# Antibody substitutions against a phosphorelay protein

The target is a phosphorelay protein from *Thalassorhabdomicrobium marinisediminis*: MSALAISDGLAPIRSRFLDLLDARQTAIHADLEFVFAHPERAGPALERIMADLHKIAGTSGTLGFADLGDRARRAEYAIADLLDAPSGPATPVYMLIIDVLEAALDILDPAT

The starting antibody Fv, numbered sequentially along each chain: VH: QVQLQQSDAELVKPGASVKISCKASGYTFTFILMHWVKQKPEQGLEWIGYILPGKGGIKYNEKFKGKATLTADKSSSTAYMQLNSLTSEDSAVYFCKMGFIKYWGQGTTLTVSS VL: DIVMTQSQKFMSTSLGNRVSVTCKASQNIEDRLAWFQQKPGQSPKTLIYSASTRHSGVPDRFTGSGSGTDFTLTINNVQSEDLAEYFCQQSSTSPYTFGGGTKLEIK

A model of the two together, with the target as the first chain:
């Protein structure tokens, strides 16, 4: 991450990306919490999660967050599949969403 | 049903540290953020930060960076908050809270007195 | 930081009445707003999230409305057990700030 922080042309774009990532991952957490609380009414929340994942996936690669983008894309596609076939197993999809959220938090507030 | 059981009230001297625990009885511990909130009677509620107990992703309110340290132990389904360099301004009730919409712990009263 | 303002610190009403508790955000937070109830000597309890969605077990006499910057918690047919303090909290932008609270007294 430090090499990308040195580039003067990318610093403002990276800062905006990180602010948006913070907001999107927060929204995904809240919507996933709704999905767990109300599985029978989960569709609209899953669609909102999918939209946020799509935006994360679309912008991550150019800023050096390709792993995050790949995880976001996989989770997005898994949600789409679940919405198409709701009788399928949901837990693997939730695990993919959690993987994105953990990767986002590592970027936003890196630990040692 | 998910329940959050916090550790007992603490009476400590200025300059000390304290570690408050919050045990979750439920299988959603690694999926949902564990928040910590400070409440003083005349200053209201303040969000301290949260931890995602899986890999330990953390976010702090900048006001509490250095004051609070959040950790979690998946095997015991317990989240912890350590408060350092205590002063009388840290005297408050501290809550853990599971997620943005779920349960609050019962609160842990911290009294910092010389 | 987003400032959450509850302009009425104290409200008084009678059983059976309707009351409205307001909360204003210093910037657009969409629907990322929750309402909590805290009874004397107790921890807070979630009433409403996503501005208007009732949490499980909350009576339907509690309704939330609003979006953007202006939000309202409405309590219809006020009951004696509604004696409490009511707080809003935004979850749009860290730090996730609370309103100052509104204490409801039942005459």
């Amino acid at each position: 991450m430090s090499a990308l922080a040195i580039s003067d042309g990318l610093a403002p774009i990276r800062s905006r990306f990180l602010d948006l990532l913070d907001a999107r991952q927060t929204a995904i957490h809240a919507d996933l919490e709704f999905v767990f609380a109300h599985p029978e009414r989960a569709g609209p929340a899953l669609e909102r999660i999918m939209a946020d994942l799509h935006k994360i996936a679309g912008t991550s690669g150019t800023l050096g967050f390709a792993d995050l983008g790949d995880r976001a894309r996989r989770a997005e596609y898994a949600i789409a599949d679940l919405l198409d076939a709701p009788s399928g197993p949901a837990t693997p999809v939730y695990m993919l969403i959690i993987d994105v959220l953990e990767a986002a938090l590592d970027i936003l507030d890196p630990a040692t | 049903q998910v329940q959050l059981q916090q550790s007992d009230a603490e009476l400590v001297k200025p300059g000390a540290s304290v570690k408050i625990s919050c045990k979750a009885s439920g299988y959603t511990f690694t999926f949902i953020l564990m928040h910590w909130v400070k409440q003083k009677p005349e200053q209201g509620l303040e969000w301290i930060g949260y931890i995602l107990p899986g890999k330990g992703g953390i976010k702090y309110n900048e006001k509490f960076k250095g004051k609070a340290t959040l950790t979690a132990d998946k095997s015991s389904s317990t989240a912890y908050m350590q408060l350092n360099s205590l002063t009388s301004e840290d005297s408050a009730v501290y809550f853990c809270k599971m997620g943005f919409i779920k349960y609050w712990g019962q609160g842990t009263t911290l009294t910092v007195s010389s | 930081d987003i400032v959450m303002t509850q302009s009425q610190k104290f409200m008084s009403t009678s059983l059976g009445n309707r009351v409205s508790v307001t909360c204003k955000a210093s910037q657009n937070i969409e629907d990322r707003l929750a309402w909590f109830q805290q009874k004397p000597g107790q921890s807070p309890k979630t009433l409403i999230y996503s501005a208007s969605t009732r949490h499980s077990g909350v009576p339907d006499r509690f309704t939330g409305s609003g979006s953007g910057t202006d939000f309202t918690l409405t309590i219809n047919n006020v009951q004696s057990e509604d004696l409490a303090e009511y707080f809003c909290q935004q979850s749009s932008t860290s730090p996730y700030t609370f309103g100052g609270g509104t204490k409801l007294e039942i005459k």

All structures and binding changes are computed rather than measured, reflecting how a structure prediction model rates each variant's interface.

## 1. What does heavy-chain F31M do?

Prediction: Computed affinity rises sharply, and this variant becomes the incumbent, the base for further substitutions. Phenylalanine lies against target F36, M95 and I98, while methionine meets F36, Y94 and I98. Its flexible chain may fit this hydrophobic patch better than a rigid ring. Heavy-chain G57 also gains a backbone hydrogen bond to target E102.

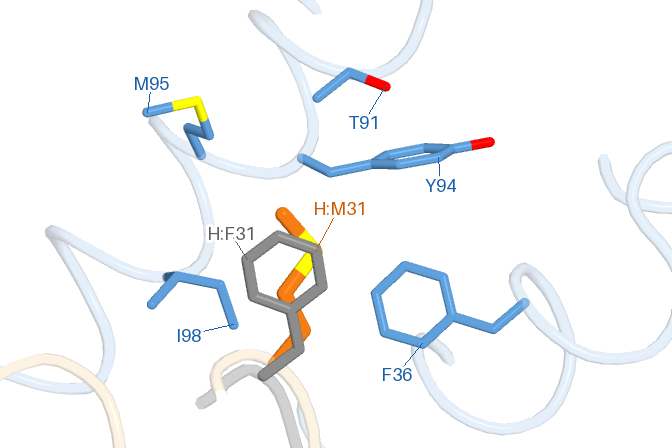
Heavy-chain F31M, with the old side chain gray, the new one orange, and target F36, Y94, M95 and I98 blue. In every panel, a dashed line is a polar contact in that particular model; only those that persist from model to model count as bonds in the text.

## 2. How does heavy-chain L52W fare?

Prediction: It is strongly disfavored by the calculation. Leucine nestles among target H29, L101, E102 and L105. With tryptophan, the antibody cannot be placed reliably, suggesting too little room for the double ring.

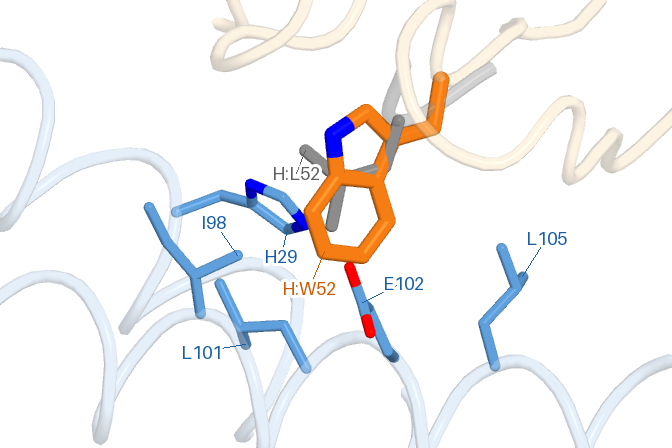
Heavy-chain L52W with target H29, L101, E102 and L105.

## 3. What follows from heavy-chain I101R?

Prediction: The variant scores below the incumbent. Arginine rests on target E33, which isoleucine only grazes, but forms no salt bridge. Meanwhile, heavy-chain M31 loses target Y94, a possible source of the cost.

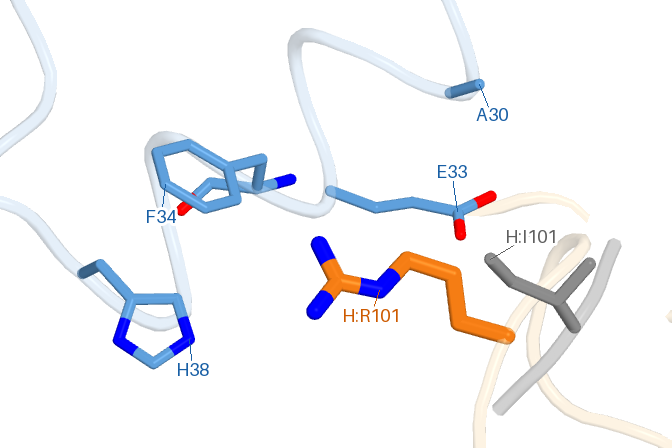
Heavy-chain I101R with target A30, E33, F34 and H38.

## 4. What about heavy-chain G57H + light-chain R32F + Y96K?

Prediction: The combination is computed to be unfavorable. Heavy-chain H57 trades glycine's hydrogen bond to target E102 for bonds to D106 and the D109 backbone. Light-chain F32 meets target A23 and R24, while light-chain K96 replaces hydrogen bonds to target D22 and T26 with a D22 salt bridge.

The antibody shifts, however, losing heavy-chain contacts with target H29, F36 and Y94. These losses may outweigh the gains, though no single substitution can be blamed.

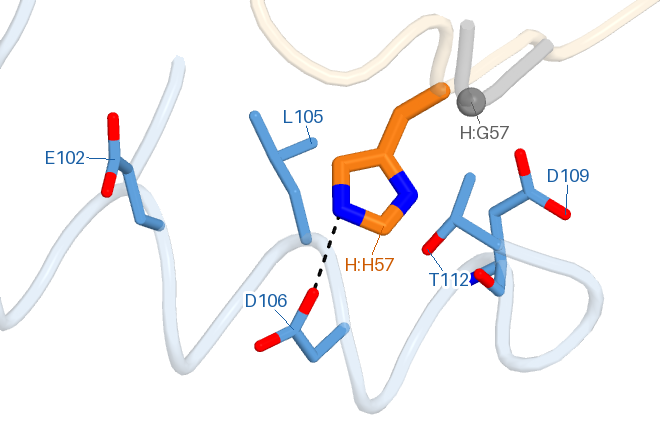
Heavy-chain G57H with target E102, D106 and D109, the old binder overlaid on the new pose.

## 5. Does light-chain S91Y change anything?

Prediction: It is favored by the calculation and joins the incumbent. Serine only brushes target T26, whereas tyrosine settles against target A30. The ring probably fills open space over that small alanine.

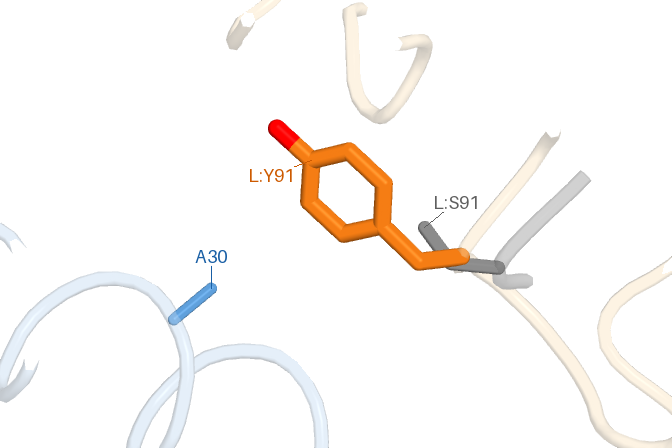
Light-chain S91Y with target A30.

## 6. What happens with heavy-chain G99N?

Prediction: Modelled affinity falls steeply. Glycine sits lightly against target E33, and asparagine adds only glancing contacts. The antibody moves, separating heavy-chain M31 from target Y94 and heavy-chain L52 from target H29 and E102. A side chain here may disturb how the loop sits.

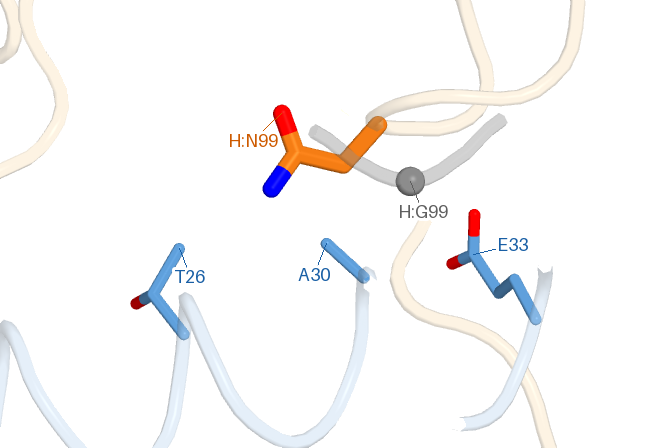
Heavy-chain G99N with target T26, A30 and E33, the old binder overlaid on the new pose.

## 7. How do heavy-chain I32H + L52Y + light-chain R32M fare?

Prediction: Together they score far below the incumbent. Beforehand, heavy-chain I32 contacts target E33 and F36, heavy-chain L52 contacts target H29, E102 and L105, and light-chain R32 contacts target A27. Afterward, no dependable binding arrangement emerges. The aromatic ring echoes L52W, but any of the three could be responsible.

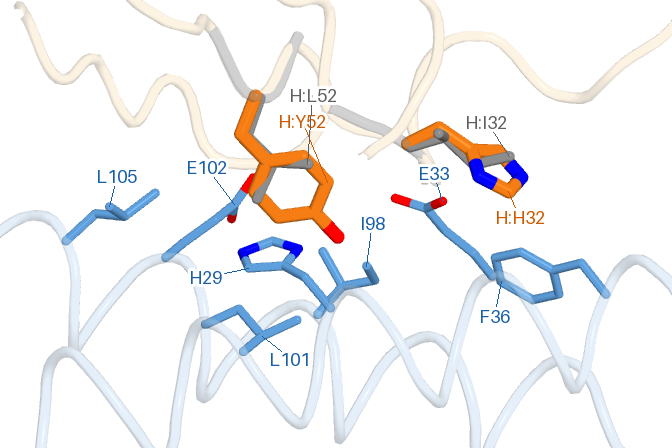
Heavy-chain I32H + L52Y superimposed on the earlier pose, with target H29, E33, F36 and L105.

## 8. What is the effect of heavy-chain K59F?

Prediction: It is computed to be highly unfavorable. Lysine forms a salt bridge with target D22, while phenylalanine instead lies against target L105, L108 and D109. That packing apparently cannot replace the charge pair, even with a new bridge between heavy-chain K55 and target D99.

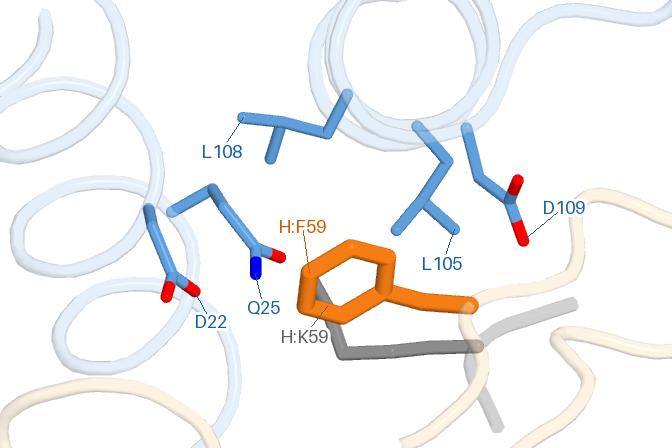
Heavy-chain K59F with target D22, L105, L108 and D109.

## 9. Where does heavy-chain K55M rank?

Prediction: It scores below the incumbent. Methionine keeps both the packing and the backbone hydrogen bond with target E102, so direct contacts do not explain the drop. Losing a positive charge near an acidic surface may matter, as may light-chain R32 approaching the similarly charged target R48.

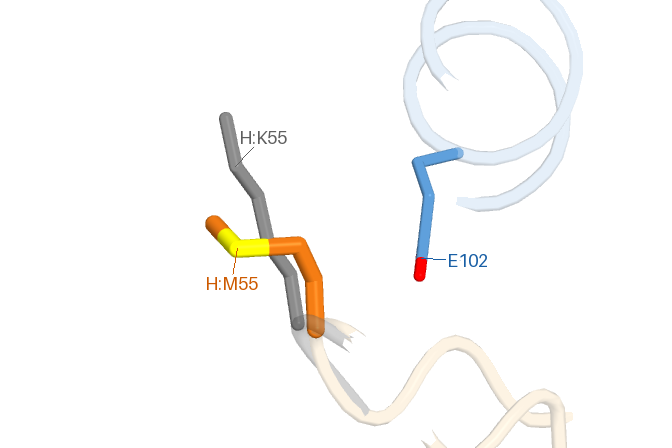
Heavy-chain K55M with target E102.

## 10. What does heavy-chain G99V do?

Prediction: The calculation strongly disfavors it. Valine adds contact with target A30 and a backbone hydrogen bond to E33, but the antibody shifts and loses heavy-chain contacts with target Y94 and E102. Both a polar and a nonpolar replacement displace the binder, suggesting that glycine's size or backbone freedom matters.

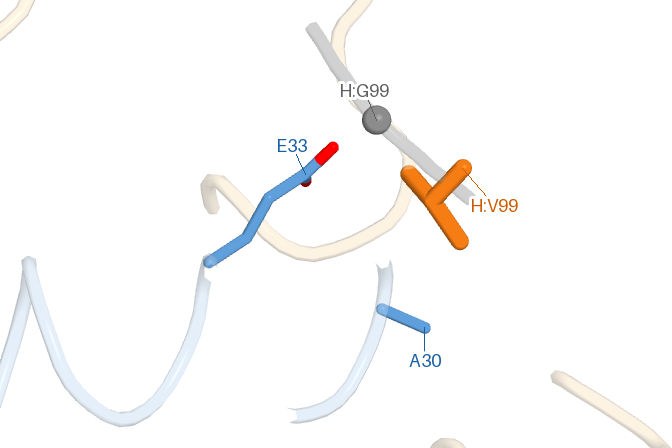
Heavy-chain G99V with target A30 and E33, the old binder overlaid on the new pose.

## 11. How does heavy-chain K59N compare?

Prediction: Computed affinity falls. The salt bridge to target D22 disappears, and asparagine finds no consistent partner. Alongside K59F, this points to the value of lysine's charge and reach.

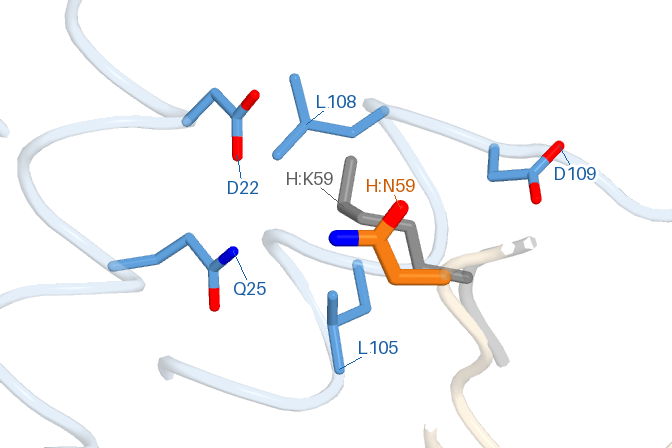
Heavy-chain K59N with target D22, Q25 and L105.

## 12. What comes of heavy-chain F100K?

Prediction: It is expected to be severely damaging. Phenylalanine covers target T26, H29 and A30 while its backbone hydrogen-bonds to E33. The lysine variant yields no trustworthy complex, perhaps because a slim, charged chain is a poor substitute for a broad ring against this helix.

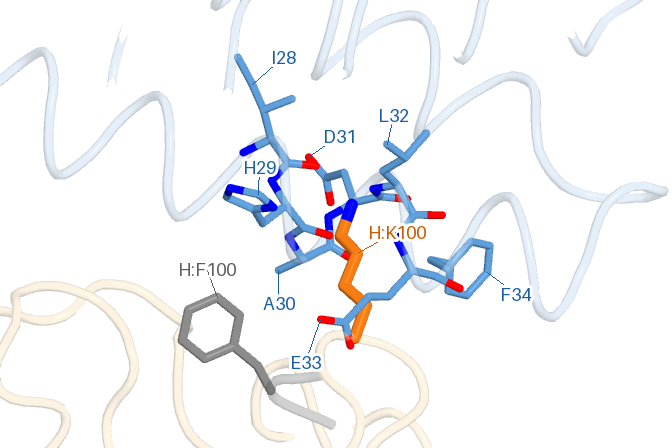
Heavy-chain F100K superimposed on the earlier pose, with target H29, A30 and E33.

## 13. What about heavy-chain I32V + Y50W + G57N?

Prediction: The set is disfavored by the calculation. Valine keeps target F36 but loses E33, and tryptophan keeps target L105 but lacks tyrosine's hydrogen bond to Q25. Asparagine and heavy-chain K55 gain polar contacts with target D106, while heavy-chain L52 loses target E102 and L105. The trade seems poor, though the individual effects cannot be separated.

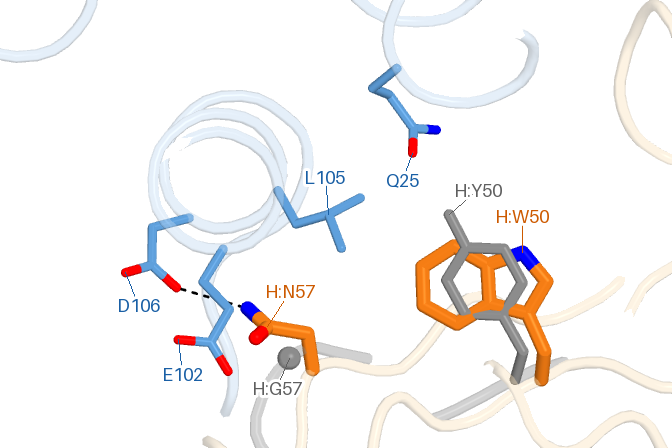
Heavy-chain Y50W + G57N with target Q25, E102, L105 and D106.

## 14. Does light-chain Y49L make a difference?

Prediction: Modelled affinity falls. This framework tyrosine leans on target F34, which leucine hardly reaches. The shorter side chain presumably gives up useful packing between aromatic rings.

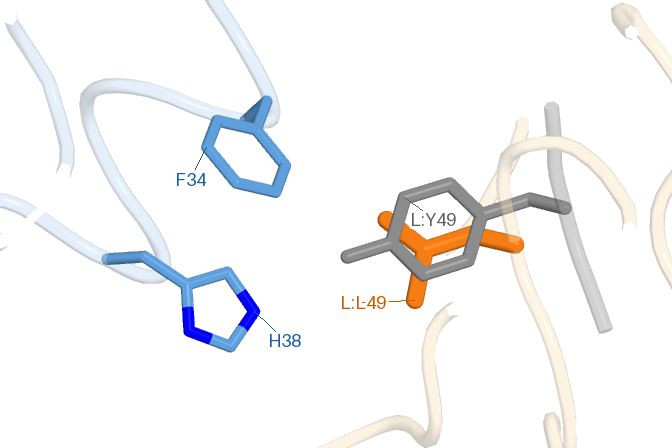
Light-chain Y49L with target F34 and H38.

## 15. Where do heavy-chain M31W + L33H + light-chain Y49Q rank?

Prediction: The variant scores far below the incumbent. Tryptophan stays on the hydrophobic patch but misses target Y94. Histidine retains leucine's contact with target H29 and adds a hydrogen bond, while glutamine merely skims target A30 and F34. Reduced packing on target Y94 and F34 may contribute, but neither effect is isolated here.

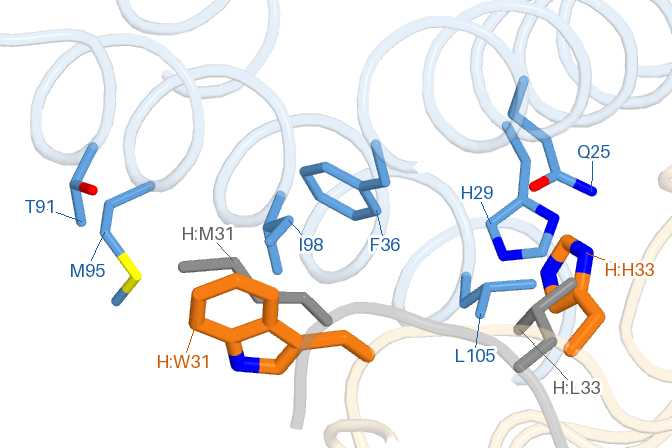
Heavy-chain M31W + L33H with target H29, F36, M95 and I98.

## 16. What follows from heavy-chain I58T + K102G + light-chain T93Q?

Prediction: The combination is computed to be favorable, and all three substitutions enter the incumbent. Heavy-chain position 58 stays loosely beside target D109, heavy-chain position 102 loses a faint contact with target A37, and light-chain Q93 just reaches target D22. Such marginal contacts neither explain the gain nor show which substitution provides it.

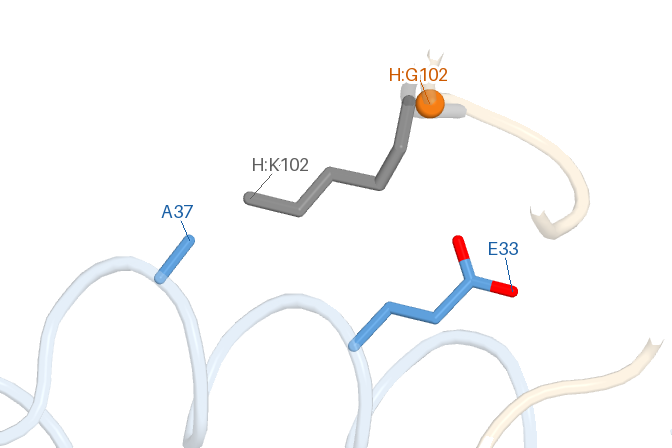
Heavy-chain K102G with target E33 and A37.

## 17. What happens with heavy-chain M31V?

Prediction: It is expected to be tolerated, scoring about level with the incumbent, which keeps methionine. Valine holds target F36 and I98 while giving up Y94 and M95. Reaching target Y94 is therefore unlikely to be the whole reason for methionine's advantage over phenylalanine.

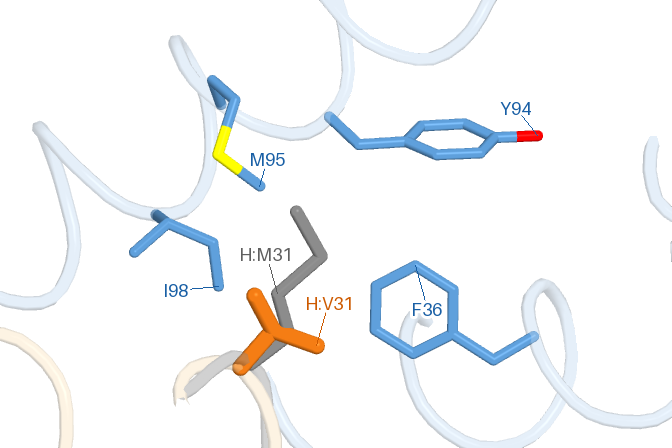
Heavy-chain M31V with target F36, Y94, M95 and I98.

## What does this target want from a binder?

The best design carries heavy-chain F31M + I58T + K102G and light-chain S91Y + T93Q. It scores far above the start, with a confidently predicted interface.

Its sequence is: VH: QVQLQQSDAELVKPGASVKISCKASGYTFTMILMHWVKQKPEQGLEWIGYILPGKGGTKYNEKFKGKATLTADKSSSTAYMQLNSLTSEDSAVYFCKMGFIGYWGQGTTLTVSS VL: DIVMTQSQKFMSTSLGNRVSVTCKASQNIEDRLAWFQQKPGQSPKTLIYSASTRHSGVPDRFTGSGSGTDFTLTINNVQSEDLAEYFCQQYSQSPYTFGGGTKLEIK

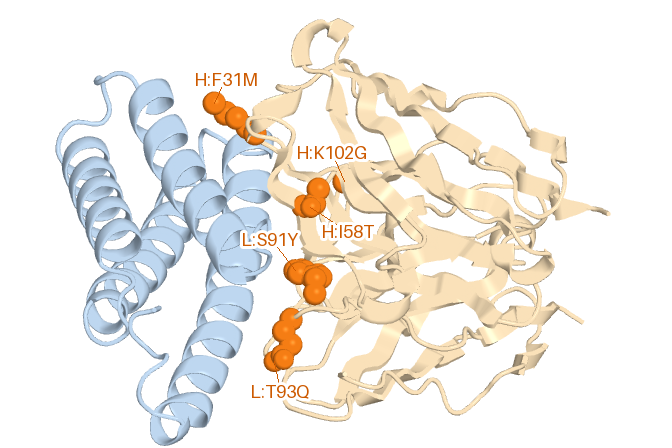
The final complex, with the target pale blue, the binder pale orange and side chains that differ from the start as orange spheres.

The predictions favor nonaromatic hydrophobic side chains at two heavy-chain sites: methionine or valine at 31, against target F36 and I98, and leucine at 52, against target H29 and L105. They prefer aromatic rings along the target helix bearing T26, A30 and F34, supplied by heavy-chain F100 and light-chain Y49 and Y91.

Around this packing, they favor lysines at heavy-chain 55 and 59, near acidic target residues, although the bridge from 59 to target D22 is not among the final model's main contacts. There, light-chain S94 and Y96 hydrogen-bond to target D22 and T26, respectively. Heavy-chain Y50 bonds to target Q25, heavy-chain K65 pairs with target D109, and the backbone of heavy-chain F100 and I101 holds target E33.

The calculations argue against replacing heavy-chain G99, putting a bulky ring at heavy-chain 52, or introducing positive charge at heavy-chain 100 or 101. Added contacts are also disfavored when they come with a shift of the antibody away from its existing ones.